The surface covered by this antibody Fv was largely nonpolar: a methionine-rich helix, part of another helix, and the loops around them, with a lysine at one edge. It belonged to the delta subunit of a bacterial 2-oxoglutarate ferredoxin oxidoreductase. Nothing here rests on binding measurements; every structure and effect was predicted.

Target sequence: MAKMTVLFERCKGCGLCTTACPKHIVAISKEKRNKKGYFTAACTDDAACIGCAMCAMMCPDCAITVEK

Starting design: VH: EVQLVESGGVLVKPGGSLKLSCAASGFTFSSYFMSWVRQTPEKRLEWVATITDDGENTYYTDDVKGRFTVSRDNARNNLFLQMSHLRSEDTGIYYCSRIARYLIFDFWGRGTTLTVSS VL: DIQMTQSPTSLSVSVGETVTITCRISENVYKVLAWYQQKEGKSPQLLVYAADRLQDGVPSRFSGSGSGTQYSLKINSLQSEDFGNYYCQHFRNGYFTFGGGTKVEIK

A model of the two together, with the target as the first chain:
């Protein structure tokens, strides 16, 4: 089962990954800030992830892992 | 050194089929997304297709959906483009290209020329 | 659909002149923009990625700039080997889009 995961403390909330996702299931979550004060990216629909890793390739902070 | 060598481009009649190949060397092929990009006689560049590093996901420009299939053989370091129902608008130079971080084309092959003409 | 407009379509310049090529995009592309050079008879080559980062091996006379909906490639003190075609490129949601190209030719 494909899954993308954001490393909560590494993400700086730049939003680049949200523009890369072909399924449109990555967004900046407004639920809470990490220790550095950023709202972070999150997957909005785990079941729709296809494991393509385009979000991880776009991330300048290497904050995204993708497993298949 | 990175090398990408395309082959298989020929003259084909409209409605015909053709398979292009790209031989990769000088890098870990199975770790990279790969794409086909074509150049029209008017010198416009058009992205055609992309395949993920493991081959599980493919993406196509709208013009070629249902007619073209991109595939790869990671054991032999080959990228392929199977084309069918060819049209005169498919005429051009087809480049194999490697996708790098930030989703850009950091290496391009020499190109192979497809001509679709009656 | 994202529209990309590259200008000028062509220009004639002399060696030593400074050239600026512009790419306008219909939406904010957040610096997800690259520039490619294609010399006559050759394959395209990456010059600039992420709007303003120079690819290794590219001469420092090339620079990229811009943000939002407008980006530029600048060639300071153009050399004879710089004549050719230049293309901007954007990626979004699995799709790659190229600008229409700019031909830079000798005056």
């Amino acid at each position: 089962m494909a899954k993308m995961t954001v490393l909560f403390e590494r993400c700086k909330g730049c939003g680049l990954c949200t523009t890369a996702c072909p399924k449109h299931i990555v967004a900046i979550s407004k639920e809470k800030r990490n220790k550095k004060g950023y709202f972070t990216a999150a997957c909005t629909d785990d079941a729709a992830c296809i494991g393509c890793a385009m979000c991880a390739m776009m991330c300048p902070d290497c904050a995204i892992t993708v497993e298949k | 050194e990175v090398q990408l060598v395309e082959s298989g481009g020929v003259l084909v009649k409209p409605g015909g089929s053709l398979k292009l190949s790209c031989a990769a060397s000088g890098f870990t092929f199975s770790s990279y997304f790969m794409s086909w990009v074509r150049q029209t006689p008017e010198k416009r560049l058009e992205w055609v297709a992309t395949i993920t590093d493991d081959g599980e996901n493919t993406y196509y420009t709208d013009d070629v959906k249902g007619r073209f299939t991109v595939s790869r053989d990671n054991a032999r370091n080959n990228l392929f483009l199977q084309m069918s129902h060819l049209r005169s608008e498919d005429t051009g130079i087809y480049y194999c290209s490697r996708i790098a971080r930030y989703l850009i084309f950091d290496f391009w092959g020499r190109g192979t020329t497809l001509t679709v003409s009656s | 659909d994202i529209q990309m407009t590259q200008s000028p379509t062509s220009l004639s310049v002399s060696v030593g002149e400074t050239v600026t090529i512009t790419c306008r995009i219909s939406e904010n592309v957040y610096k997800v923009l690259a520039w490619y050079q294609q010399k006559e008879g050759k394959s395209p080559q990456l010059l600039v990625y992420a709007a303003d980062r120079l690819q290794d091996g590219v001469p420092s006379r090339f620079s990229g700039s811009g943000s939002g909906t407008q980006y530029s490639l600048k060639i300071n003190s153009l050399q004879s080997e710089d004549f050719g075609n230049y293309y901007c490129q954007h990626f979004r949601n699995g799709y790659f889009t190229f600008g229409g190209g700019t031909k830079v030719e000798i005056k």

Numbering runs sequentially along each chain, without an antibody scheme. Binder residues are marked VH or VL, and all others belong to the target.

At the start, VH F33, VH L103, VL V32 and VL F91 together covered the helical methionines M54, M57 and M58. CDR-H2 reached I50, C52 and K68, while VL CDR loops lay across T19, A20 and H24. Each variant was built on the best design so far and compared with it.

## Variant 1: VH 57 and 59

VH N57Y+Y59F left predicted binding about the same. VH Y57 rested against I50, as the asparagine had, and VH F59 kept the tyrosine's contacts with P22 and M54. The ring at VH 59 therefore seemed to matter more than its hydroxyl.

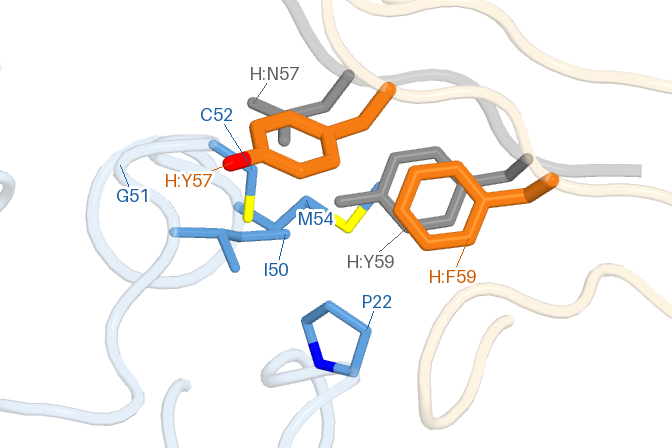
VH Y59F+N57Y near target P22, I50 and M54, with old side chains gray, new ones orange and target residues blue. Throughout, dashed lines are the polar contacts of just the one model drawn; a bond that most other predictions lack is treated as absent in the text.

## Variant 2: VH 101 and VL 91

VH R101K + VL F91L had essentially no predicted effect. The arginine had hydrogen-bonded to the backbone of C59 and P60, which the lysine only grazed. The smaller VL L91 kept A20 but lost M54 and M58, while VL V32 picked up T19. The lost contacts were apparently dispensable or compensated.

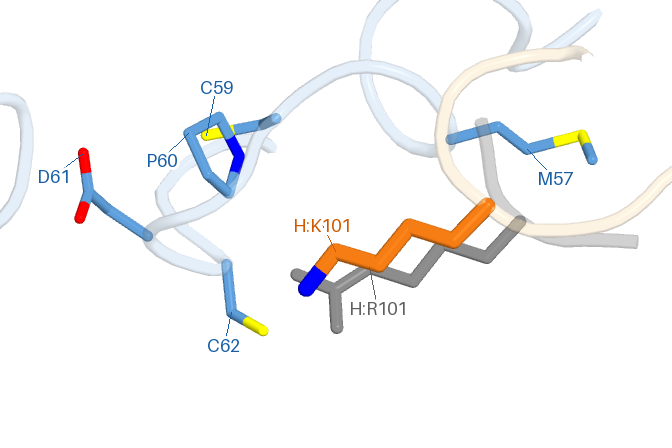
VH R101K near target C59, P60 and C62.

## Variant 3: VH 33, VL 91 and 94

With VH F33Y + VL F91L+G94S, the predicted effect was neutral. VH Y33 stayed against M54 and M57 and added a hydrogen bond to the C52 backbone. VL S94 met M54, which glycine had scarcely reached, and VL N93 gained a hydrogen bond to H24. These additions may have offset VL L91 again losing its methionine contacts.

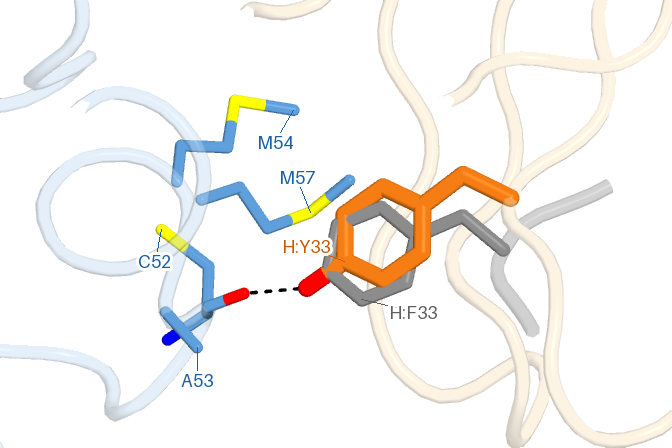
VH F33Y near target C52, M54 and M57.

## Variant 4: VH 101 and VL 92

VH R101W + VL R92Y brought neither a predicted gain nor a loss. The tryptophan traded arginine's backbone hydrogen bonds for contact with C62. VL Y92 settled against T19, previously only brushed, and VL N93 hydrogen-bonded to H24. A positive charge was evidently not essential at either mutated position.

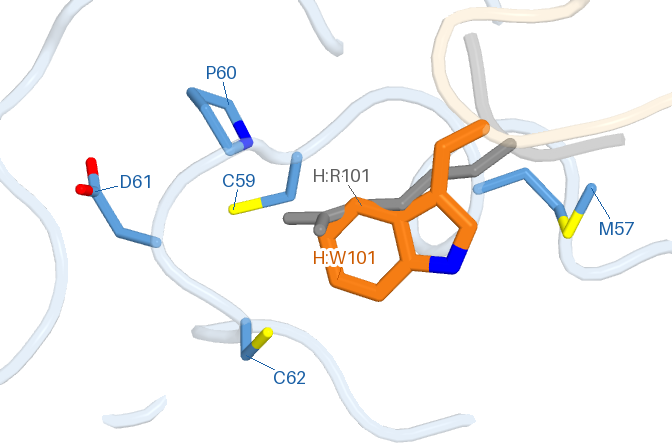
VH R101W near target C59, P60 and C62.

## Variant 5: VH 33 and VL 93

Predicted binding held level with VH F33Y + VL N93E. VH Y33 again hydrogen-bonded to the C52 backbone, now lying against C52 and M57 but not M54. VL E93 kept the backbone hydrogen bond to T19 and added one to H24. Such bonds may earn little because they replace bonds to water.

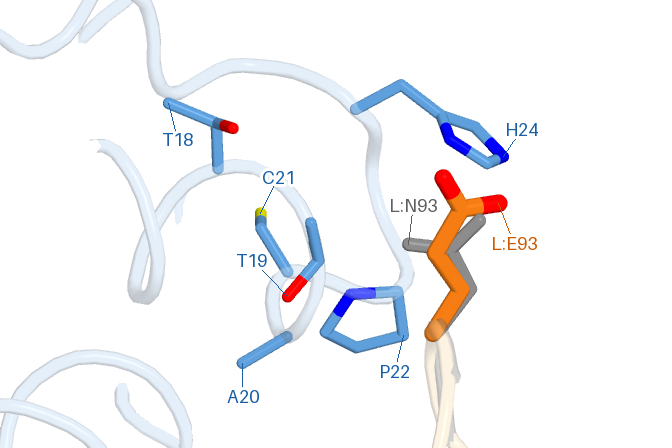
VL N93E near target T19 and H24.

## Variant 6: VH 33 and VL 92

VH F33R + VL R92S produced a large predicted loss. The complex could not be modelled reliably, leaving no new contacts to read. VH F33 had covered M54 and M57, whereas VL R92 had been marginal. A charge against the methionines was the likelier cause, though it was not tested alone.

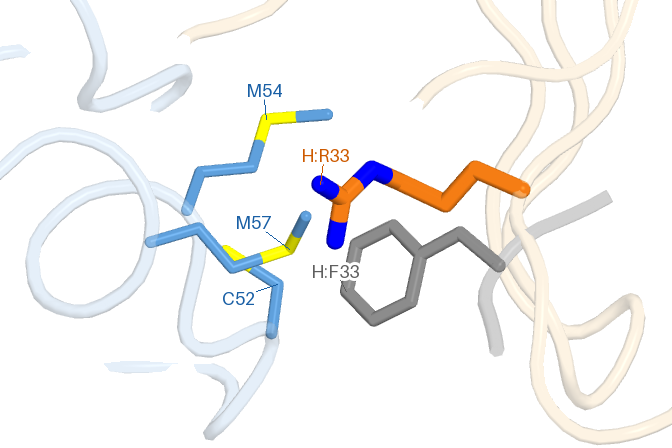
VH F33R with target C52, M54 and M57.

## Variant 7: VH 100 and 104

The predicted effect of VH A100G+I104E was strongly negative. No dependable binding arrangement emerged. VH A100 had only skimmed M57 and VH I104 had no lasting target contact, so direct contacts explained little. Added flexibility or a new charge may have disturbed the shape of CDR-H3.

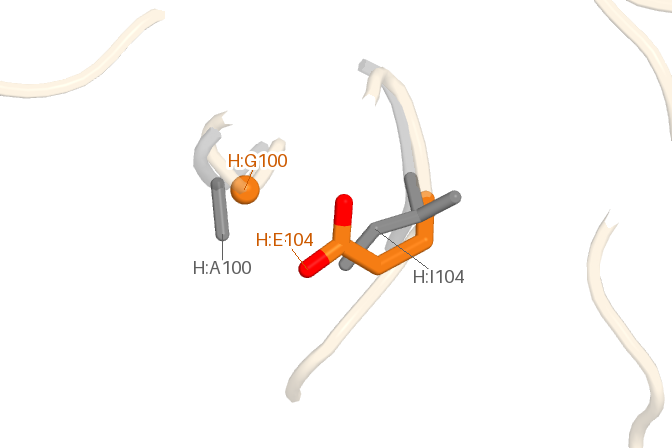
VH A100G+I104E laid onto the earlier design's pose, with no target residue close enough to draw.

## Variant 8: VH 57 and 101

A large predicted loss followed VH N57Y+R101E. The binder's placement became uncertain. Since VH N57Y had been tolerated in variant 1, suspicion fell on the glutamate. Unlike arginine, lysine or tryptophan, it would bring a negative charge toward the backbone carbonyls of C59 and P60 and the neighboring D61.

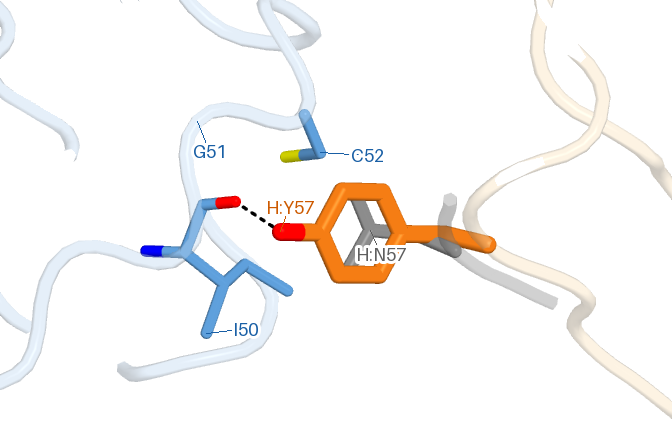
VH N57Y with target I50, G51 and C52.

## Variant 9: VH 103 and VL 93

VH L103F + VL N93Y gave a predicted gain and became the best design so far. VH F103 met M54, M57 and M58, as leucine had, but with a broad ring of the kind that suits methionine's polarizable sulfur. VL Y93 preserved the T19 backbone hydrogen bond and the H24 contact, and also lay against T19. Either ring, or both, could have been responsible.

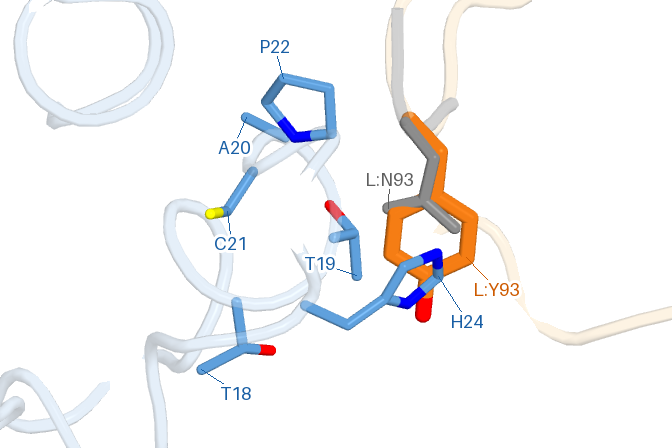
VL N93Y near target T19 and H24.

## Variant 10: VH 54 and 103, VL 92

VH D54T+F103L + VL R92Q made no appreciable predicted difference. VH T54 gave up the salt bridge to K68, and VL Q92 remained marginal at T19. The restored leucine still reached the methionines, although VH Y102 lost M58. This hinted that VL Y93 had mattered more than VH F103 in variant 9, without isolating it.

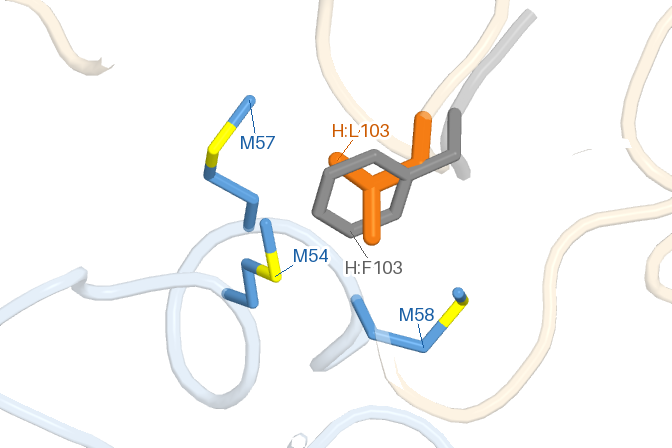
VH F103L near target M54, M57 and M58.

## Variant 11: VL 30 and 94

For VL Y30H+G94A the predicted effect was positive, and both mutations were carried forward. VL H30 gave up the tyrosine's contact with T19 and only brushed L16. VL A94 set a methyl group against M54, plausibly filling space that glycine left empty. Serine had also reached M54 in variant 3 without a net gain, however, and the credit here could not be divided.

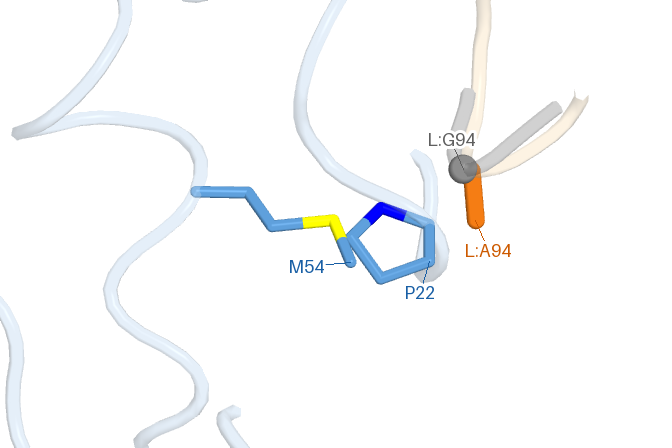
VL G94A near target P22 and M54.

## Variant 12: VH 57 and 99

VH N57Y+I99M led to a large predicted loss. The contacts did not explain it: VH Y57 lay more closely against I50 and hydrogen-bonded to its backbone, while VH M99 grazed M57 just as isoleucine had. Given the earlier tolerance of VH N57Y, the methionine may have altered the base of CDR-H3.

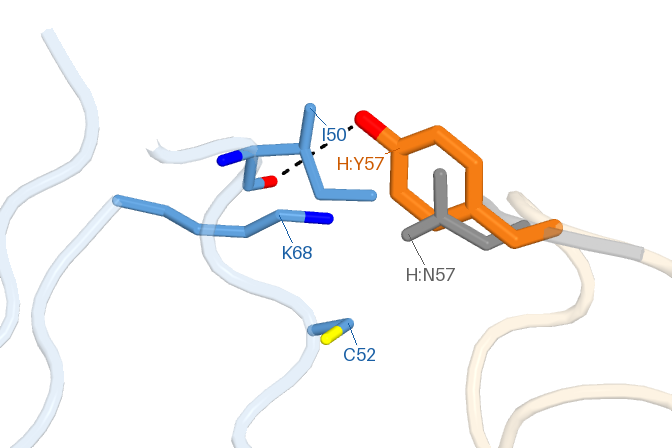
VH N57Y near target I50, C52 and K68.

## Variant 13: VH 56 and 103

The result of VH E56N+F103V was a predicted loss. Neither residue at VH 56 held a stable target contact. The shorter VH V103 kept M57 and M58 but lost M54. Although VL F91 gained M54 and VH F33 gained C52, valine probably covered the helix too poorly.

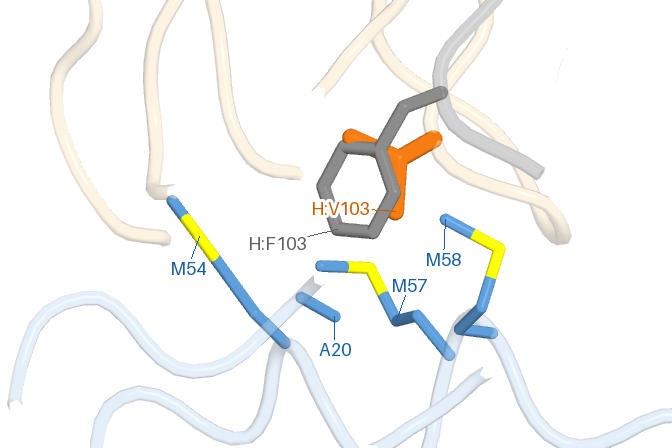
VH F103V near target M54, M57 and M58.

## Variant 14: VH 99 and 103

VH I99A+F103I also had a negative predicted effect. VH I103 retained the methionine contacts and VH A99 still skimmed M57, so no missing contact accounted for it. Isoleucine, like valine, branches close to the backbone and may have fitted less well than leucine or phenylalanine. Alternatively, alanine may have weakened the loop's support.

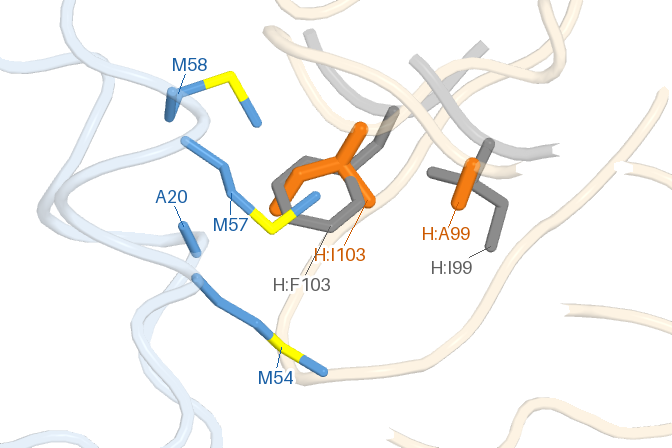
VH F103I+I99A near target M54, M57 and M58.

## Variant 15: VH 52, 56 and 57

A predicted gain came with VH T52I+E56D+N57H, which became the best design so far. VH T52 had by then drifted out of steady contact, and isoleucine reached C52. VH H57 rested against I50, which asparagine had only been grazing. VH D56 formed a salt bridge with K68 that glutamate had not. Each change suited its partner chemically, but their contributions were not separated.

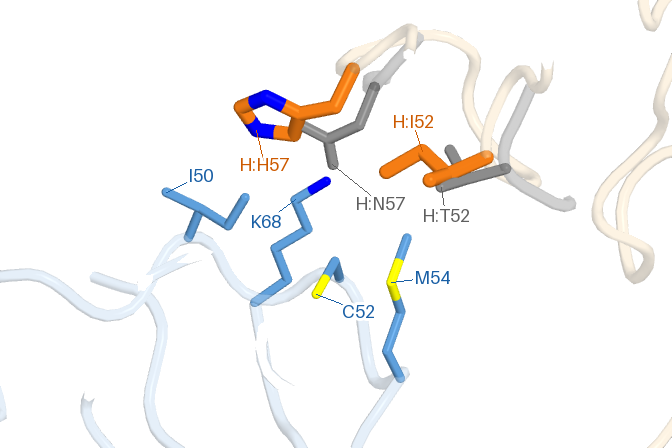
VH N57H+T52I near target I50, C52 and K68.

## Variant 16: VH 54 and 99

VH D54L+I99F caused a large predicted loss. VH L54 replaced the K68 salt bridge with nonpolar contact, and VH F99 pressed against M54 and M57. Around them, VL F91 exchanged A20 and M58 for M54, VH F103 gained A20, and VH Y102 lost M58. Because losing that salt bridge had been tolerated in variant 10, crowding by the new ring seemed the likelier cause.

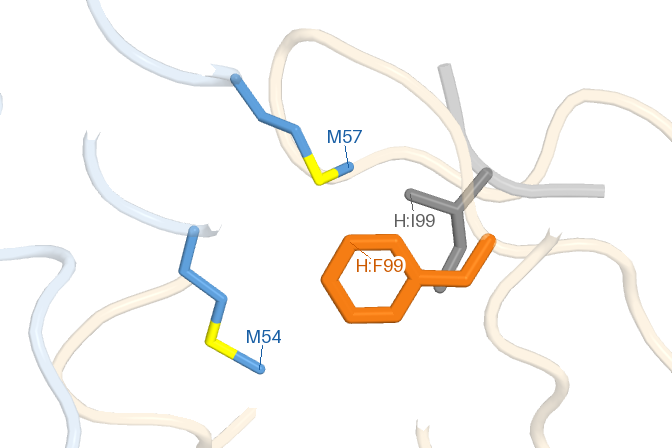
VH I99F near target M54 and M57.

## The resulting design

Variant 15 was the best overall, carrying VH T52I+E56D+N57H+L103F and VL Y30H+N93Y+G94A. It showed a large predicted gain over the start, although its modelled interface was only moderately confident.

Final design: VH: EVQLVESGGVLVKPGGSLKLSCAASGFTFSSYFMSWVRQTPEKRLEWVATIIDDGDHTYYTDDVKGRFTVSRDNARNNLFLQMSHLRSEDTGIYYCSRIARYFIFDFWGRGTTLTVSS VL: DIQMTQSPTSLSVSVGETVTITCRISENVHKVLAWYQQKEGKSPQLLVYAADRLQDGVPSRFSGSGSGTQYSLKINSLQSEDFGNYYCQHFRYAYFTFGGGTKVEIK

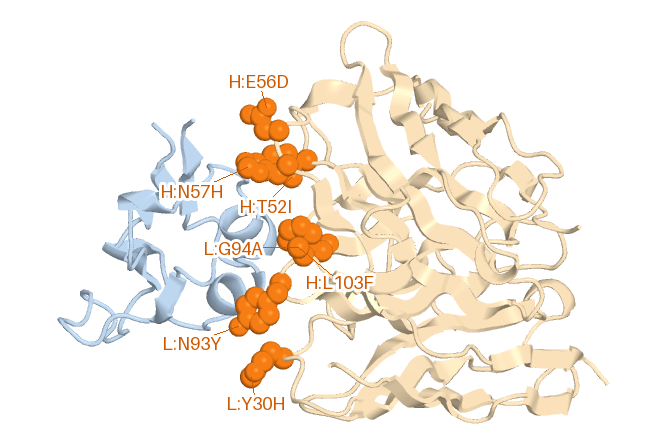
The whole final complex, with the target pale blue, the binder pale orange and side chains that differ from the start as orange spheres.

## What the target asked of a binder

The predictions favored a nonpolar cover for M54, M57 and M58: an aromatic ring at VH 33, phenylalanine or leucine at VH 103, and a ring at VH 59 that also met P22. VL V32, F91 and A94 completed that cover. Beside it, they favored tyrosine at VL 93 against T19 and H24, and a CDR-H2 offering isoleucine at VH 52 to C52, histidine at VH 57 to I50, and aspartates at VH 54 and 56 to K68. Backbone hydrogen bonds from VH Y102 to M57 and from VL 93 to T19 were present in both the starting and final designs.

The predictions disfavored variants with arginine at VH 33, glutamate at VH 101, valine or isoleucine at VH 103, or VH A100G+I104E. Every variant that replaced VH I99 also fared worse, despite that residue's slight contact with the target. All these mutations came with partners, so the individual preferences remained inferences.